The binder covered a largely helical surface of CbpM, a chaperone modulatory protein from Betaproteobacteria. Leucines and valines formed a greasy strip along one helix, with charged residues at its edges and a short loop at one end. All structures and binding effects described here were computed, and none was measured.

Target sequence: MSEHEIKTQFTLEELARLCAVEQEWVVHHVEEGLLIAAAGEPRFTVTTLVRARRIRQIERDYDAVPELAALVADLLEELDARRSHSR

Starting minibinder: MEIREIFERLARIIKLAADEGDPRTVGFIILLLFLMLEVILRTDNEYLIRRMFKVLKKYLSPEELEEVEELFDEVRRERRRRRRRRRRRRR

The binder's helix 2 lay along the strip, from target Y62 to L79, while its helix 3 ran beside target E67, L71 and D74. Every substitution below was made in the binder, on the running best at the time.

## Mutant 1: R42->L

Binder R42, in helix 2, only grazed target L79 and R82. According to the prediction, the R42->L variant bound far worse than the running best, the starting design. No reliable pose emerged. Such light contacts do not explain the loss, though leucine may have been poorly suited to a partly exposed site.

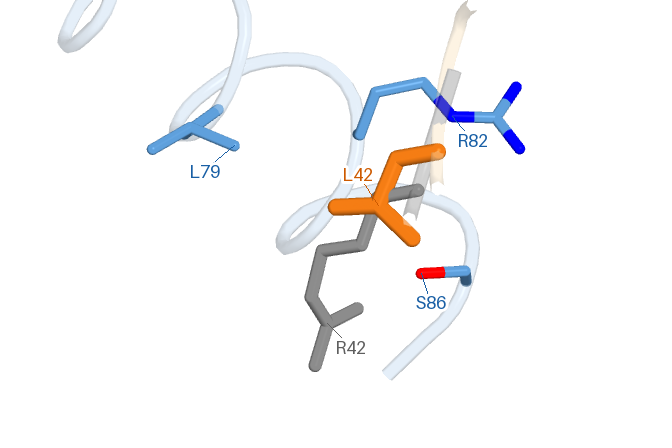
R42->L is shown near target L79, R82 and S86, with the old side chain gray, the new one orange and target residues blue. These views use one predicted model apiece and draw its polar contacts as dashes; a bond that most other predictions lack is treated as absent in the text.

## Mutant 2: F28->K and E38->Q

Both sites lay in helix 2, where F28 rested against target I58, Y62, A64, L68 and V72, and E38 against target L79. The predicted binding outcome, relative to the running best, was a large loss. The binder could not be placed with confidence. Burying a charged lysine among hydrophobic groups was a plausible cause, but its effect could not be separated from that of E38->Q.

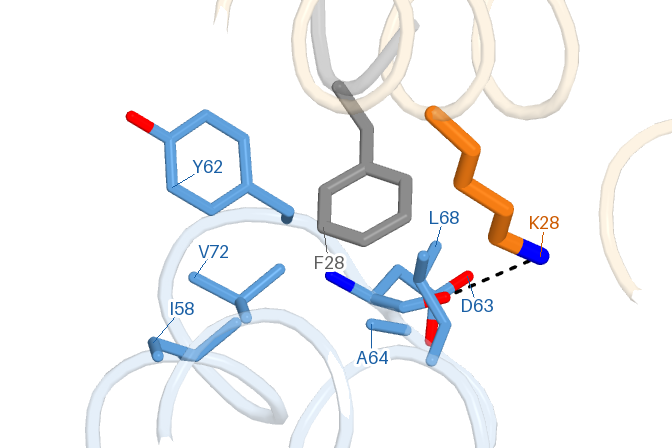
F28->K is shown with target I58, Y62, D63, A64, L68 and V72.

## Mutant 3: F28->V and L65->F

F28 occupied the same hydrophobic patch, while binder L65, in helix 4, had no lasting contact with the target. Binding was evaluated for the pair, which was predicted to help, and both substitutions entered the running best.

V28 kept target Y62, A64 and L68 but gave up I58 and V72, and F65 stayed off the interface. Binder L31 and L32 now reached target V72, and L32 also met L68, while binder R24 loosened from target Y62. A smaller side chain may have let helix 2 settle closer, although neither substitution was tested alone.

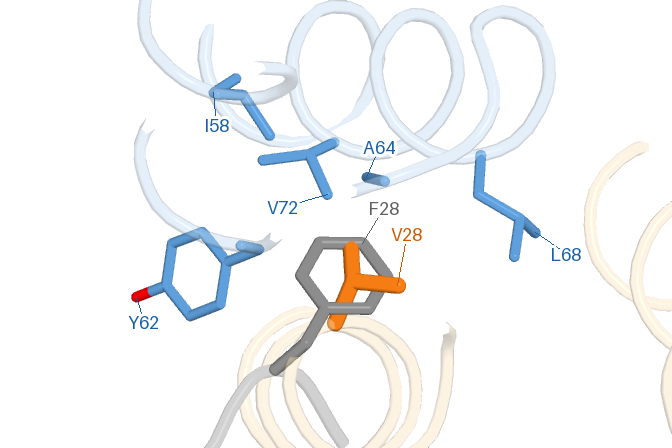
F28->V is shown with target I58, Y62, A64, L68 and V72.

## Mutant 4: M36->I

M36, in helix 2, brushed target L75. The M36->I variant was predicted to bind far worse than the running best, and it yielded no dependable pose. Isoleucine branches next to the backbone, so it perhaps failed to fit a space that flexible methionine could thread.

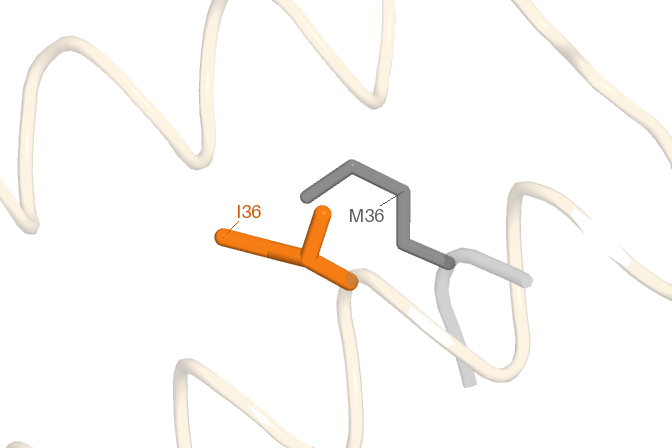
M36->I is shown with no target residue close enough to draw.

## Mutant 5: R24->L and V28->A

R24, early in helix 2, lightly touched target Y62 and D63, and V28 sat against target Y62, A64 and L68. Compared with the running best, the computed outcome was a large loss. L24 leaned on target D63, and A28 retained only A64. Alanine probably underfilled the patch, and leucine offered the aspartate no opposite charge; either could have mattered.

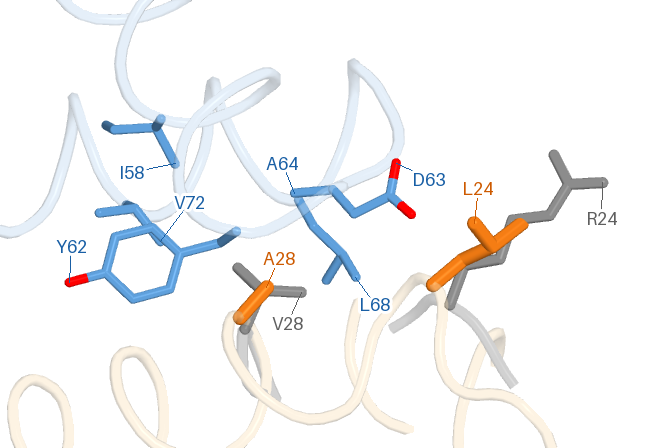
V28->A and R24->L are shown with target I58, Y62, D63, A64, L68 and V72.

## Mutant 6: R24->K

This mutant exchanged one basic residue for another where R24 skimmed target Y62 and D63. In the computed evaluation, R24->K hurt binding. K24 lay against target D63 with its positive charge preserved, and the contacts offered no clear reason for the decline.

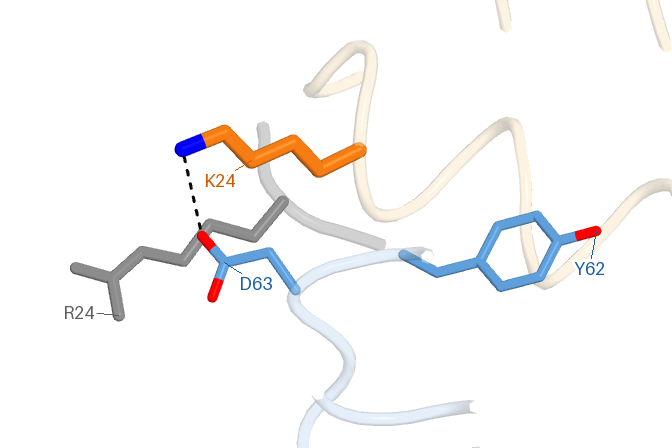
R24->K is shown beside target Y62 and D63.

## Mutant 7: L56->M

L56, in helix 3, made only glancing contact with target L68. According to the prediction, L56->M bound far worse than the running best. Its placement on the target was uncertain. The leucine may have braced the binder's own helices, since its small share of the interface hardly accounted for the result.

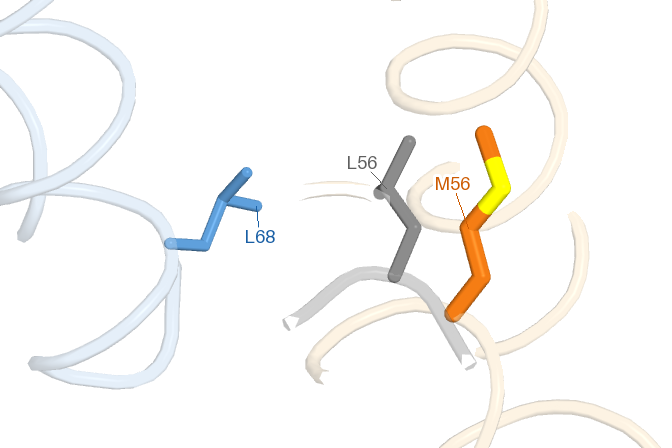
L56->M is shown near target L68.

## Mutant 8: R24->Y

Here an aromatic ring replaced R24, with its faint contacts to target Y62 and D63. The predicted outcome against the running best was a large loss. Y24 packed against both target residues, so closer contact was not enough. A positive charge near the acidic D63 was probably worth more than the added packing.

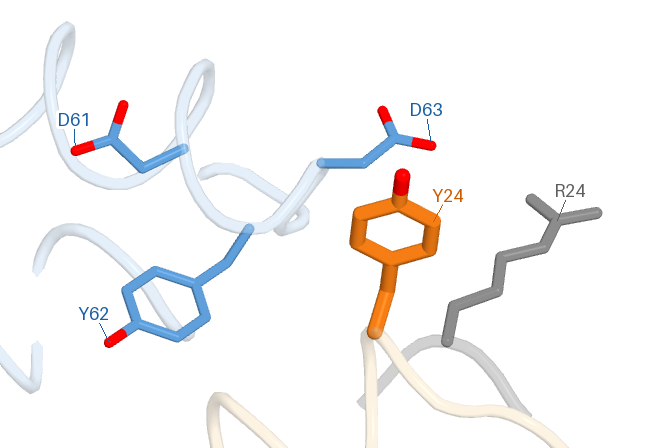
R24->Y is shown with target D61, Y62 and D63, with the old binder laid onto the new pose.

## Mutant 9: L35->V and R51->K

L35, in the middle of helix 2, pressed on target L75 and L76. Binder R51, in helix 3, formed a salt bridge with target D74 and lay near the target's own, like-charged R51. When evaluated, the pair hurt predicted binding.

V35 still touched both leucines and K51 kept the bridge, but binder T43 lost its hydrogen bond to target E78. Shorter side chains may have shifted the fit, though the effect could not be assigned to either one.

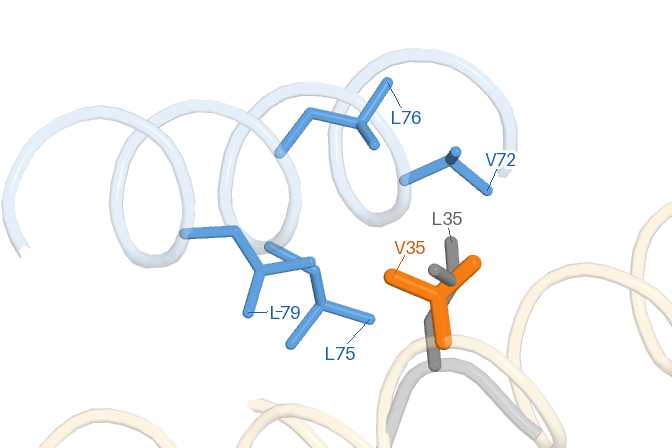
L35->V is shown with target V72, L75, L76 and L79.

## Mutant 10: T43->S

T43, in the loop after helix 2, hydrogen-bonded to target E78 and rested against E78 and R82. The T43->S variant was predicted to bind better than the running best, and it took over that role.

S43 preserved the hydrogen bond and the packing on target E78, while binder M52 slipped off target L71. The contacts did not explain the gain, but dropping the methyl group may have let the loop present its hydroxyl more easily.

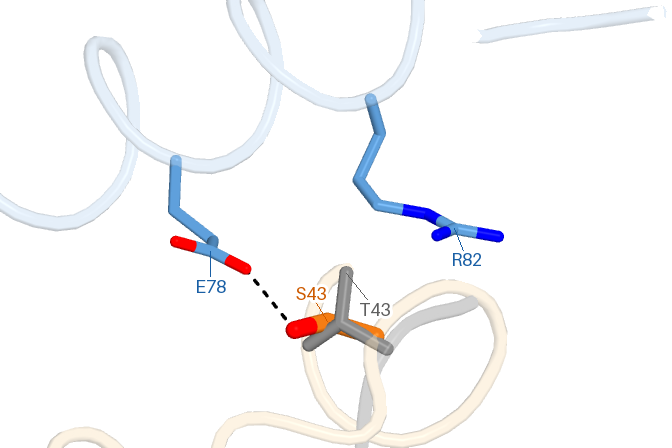
T43->S is shown with target E78 and R82.

## Mutant 11: L32->I and K54->R

L32, in helix 2, nestled among target L68, L71 and V72, whereas K54, in helix 3, had no steady partner on the target. The computed outcome relative to the running best was a gain, and both substitutions were carried forward.

I32 kept the same partners, and R54 remained off the interface. Elsewhere, binder M36 gained packing on target L75, V39 on target E78, and M52 on target L71. Isoleucine's shape may have seated the helices more snugly, but a contribution from R54 could not be excluded.

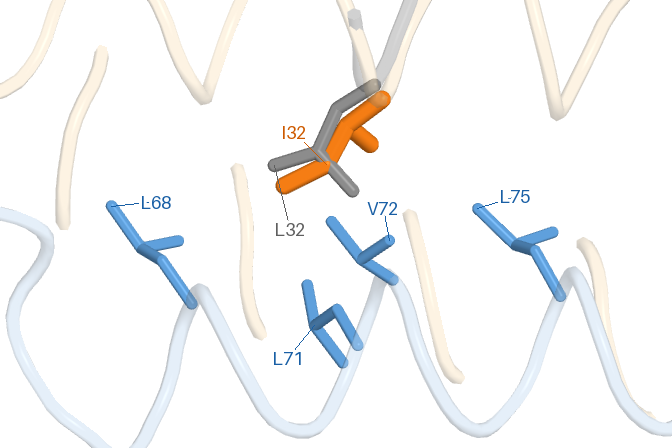
L32->I is shown with target L68, L71, V72 and L75.

## Mutant 12: R24->K

In the updated running best, R24 lay against target D63 and formed a salt bridge with it. Binding was evaluated again for R24->K, which was predicted neither to help nor to hurt, so arginine stayed. K24 reproduced both interactions. Set beside mutant 6, this suggested that tolerance for lysine depended on the rest of the binder.

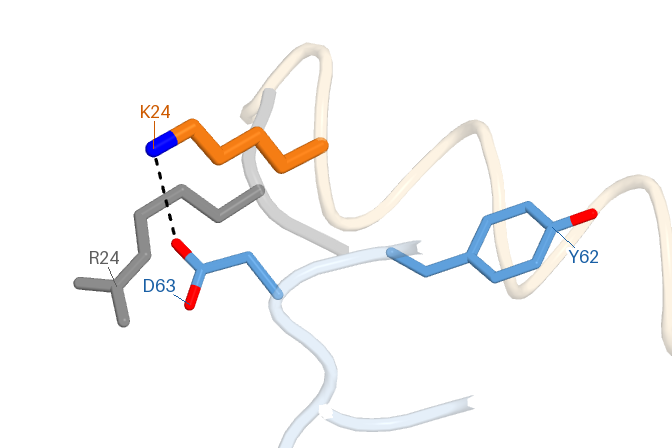
R24->K is shown with target Y62 and D63.

## Mutant 13: R24->K and V55->I

R24 was paired with target D63, and V55, in helix 3, touched target E67 and L71. According to the prediction, this variant bound about as well as the running best, which was retained.

K24 now only grazed target Y62 and D63, while I55 kept valine's partners. Binder K58 gained packing on target E67, but Y59 lost its packing there, and binder M52 left target L71 and D74. The extra carbon at position 55 seemed to be accommodated without net benefit.

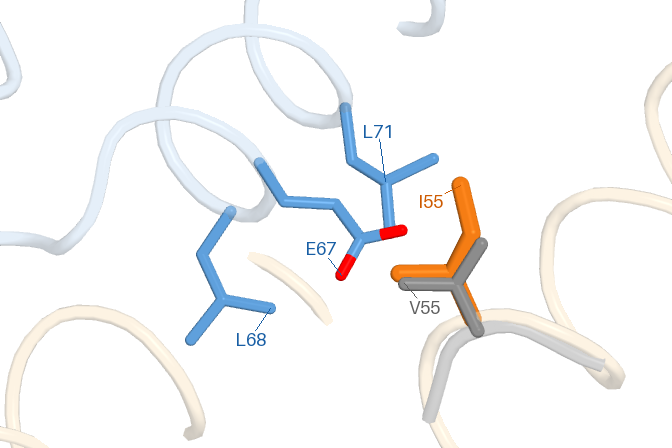
V55->I is shown with target E67, L68 and L71.

## Mutant 14: R24->F and E38->Y

Aromatic rings replaced R24, the salt-bridge partner of target D63, and E38, which lay on target L79. The predicted outcome, measured against the running best, was a large loss. No trustworthy pose was found. Losing the charge at position 24 fitted the earlier tyrosine result, though the bulk of Y38 might also have interfered.

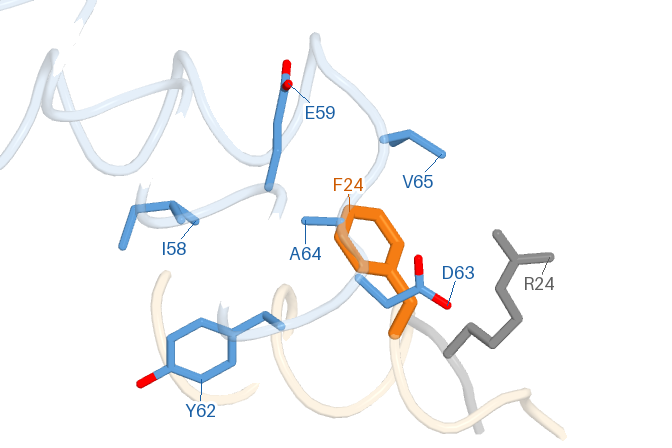
R24->F is shown with target I58, E59, Y62, D63, A64 and V65, with the variant laid onto the earlier design's pose.

## Mutant 15: I29->S and Y59->H

I29, in helix 2, just reached target L68. Y59, in helix 3, covered target V65, E67 and L68 and hydrogen-bonded to E67. On evaluation, the pair greatly hurt predicted binding.

S29 made no steady contact. H59 kept the hydrogen bond and target L68 but lost the packing on V65 and E67, and binder M52 left target D74. Both substitutions removed hydrophobic surface near target L68, which probably loosened that end of the interface.

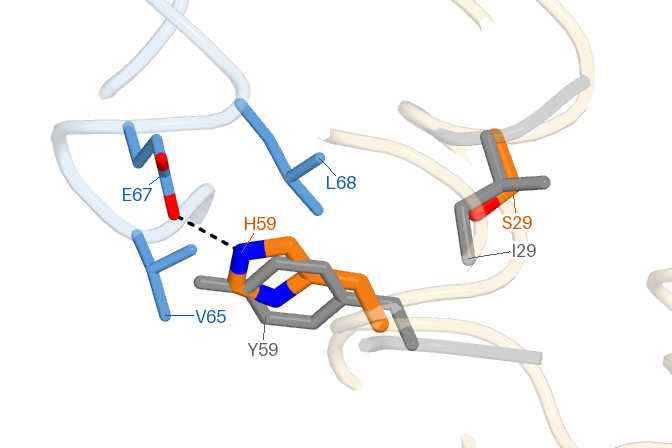
Y59->H and I29->S are shown with target V65, E67 and L68.

## Mutant 16: L35->Y and V39->L

In helix 2, L35 contacted target L75 and L76, and V39 contacted target L75, E78 and L79. The variant enlarging both was predicted to bind worse than the running best.

Y35 additionally reached target V72 and L79, L39 kept valine's partners, and binder E38 gained a salt bridge to target R83. However, binder S43 lost both its hydrogen bond and its packing with target E78. The combined bulk may have lifted the loop away.

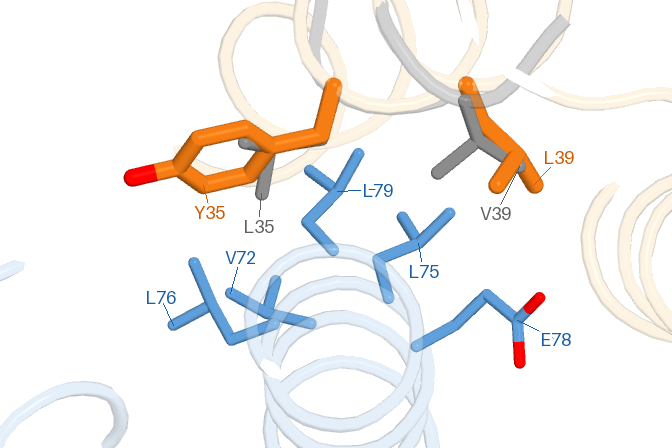
L35->Y and V39->L are shown with target V72, L75, L76, E78 and L79.

## Mutant 17: I29->T

This substitution put a polar, still branched residue in place of I29, at the fringe of target L68. The computed outcome relative to the running best was a loss. T29 had no lasting target contact, and binder M52 came away from target L71 and D74. As in mutant 15, a hydrophobic residue here may have supported the neighbouring packing.

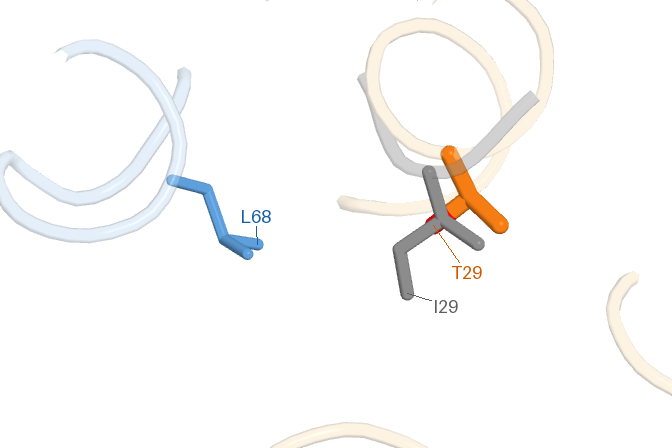
I29->T is shown near target L68.

## What the predictions favor

The best design overall was mutant 11, carrying F28->V, L32->I, T43->S, K54->R and L65->F. It had a confidently modelled interface and was predicted to bind far better than the start.

Final sequence: MEIREIFERLARIIKLAADEGDPRTVGVIILILFLMLEVILRSDNEYLIRRMFRVLKKYLSPEEFEEVEELFDEVRRERRRRRRRRRRRRR

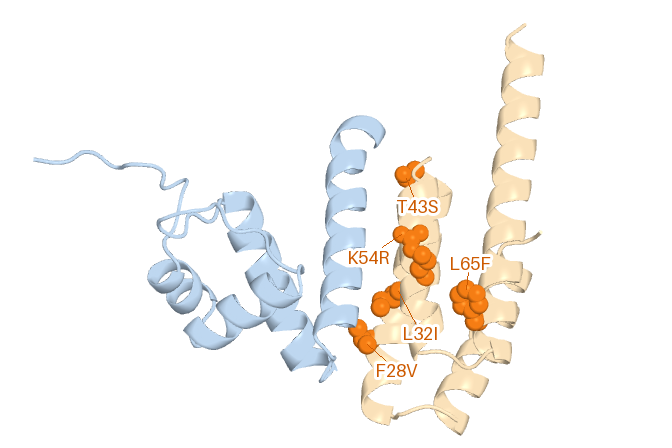
The whole final complex is shown with the target pale blue, the binder pale orange and the side chains that differ from the start as orange spheres.

The predictions favored medium-sized hydrophobic side chains along the target's strip: binder V28 against target Y62, A64 and L68, I32 against L68, L71 and V72, and L35 and V39 around L75. Binder L31, M52, V55 and Y59 completed this cover. Because V28 and I32 each arrived with a second substitution, their individual value remained an inference.

At the edges, the favored design matched the target's acids with complementary groups. Binder R24 met target D63, R51 met D74, and K58 and Y59 met E67, while the small hydroxyl-bearing S43 joined N45 in hydrogen-bonding to target E78.

The predictions argued against uncharged residues at binder position 24, polar ones at 29, and combinations that put lysine or alanine at 28 or broke the hydrogen bond from position 43 to target E78. They also favored keeping binder M36, R42 and L56, where replacement was costly despite light contact with the target.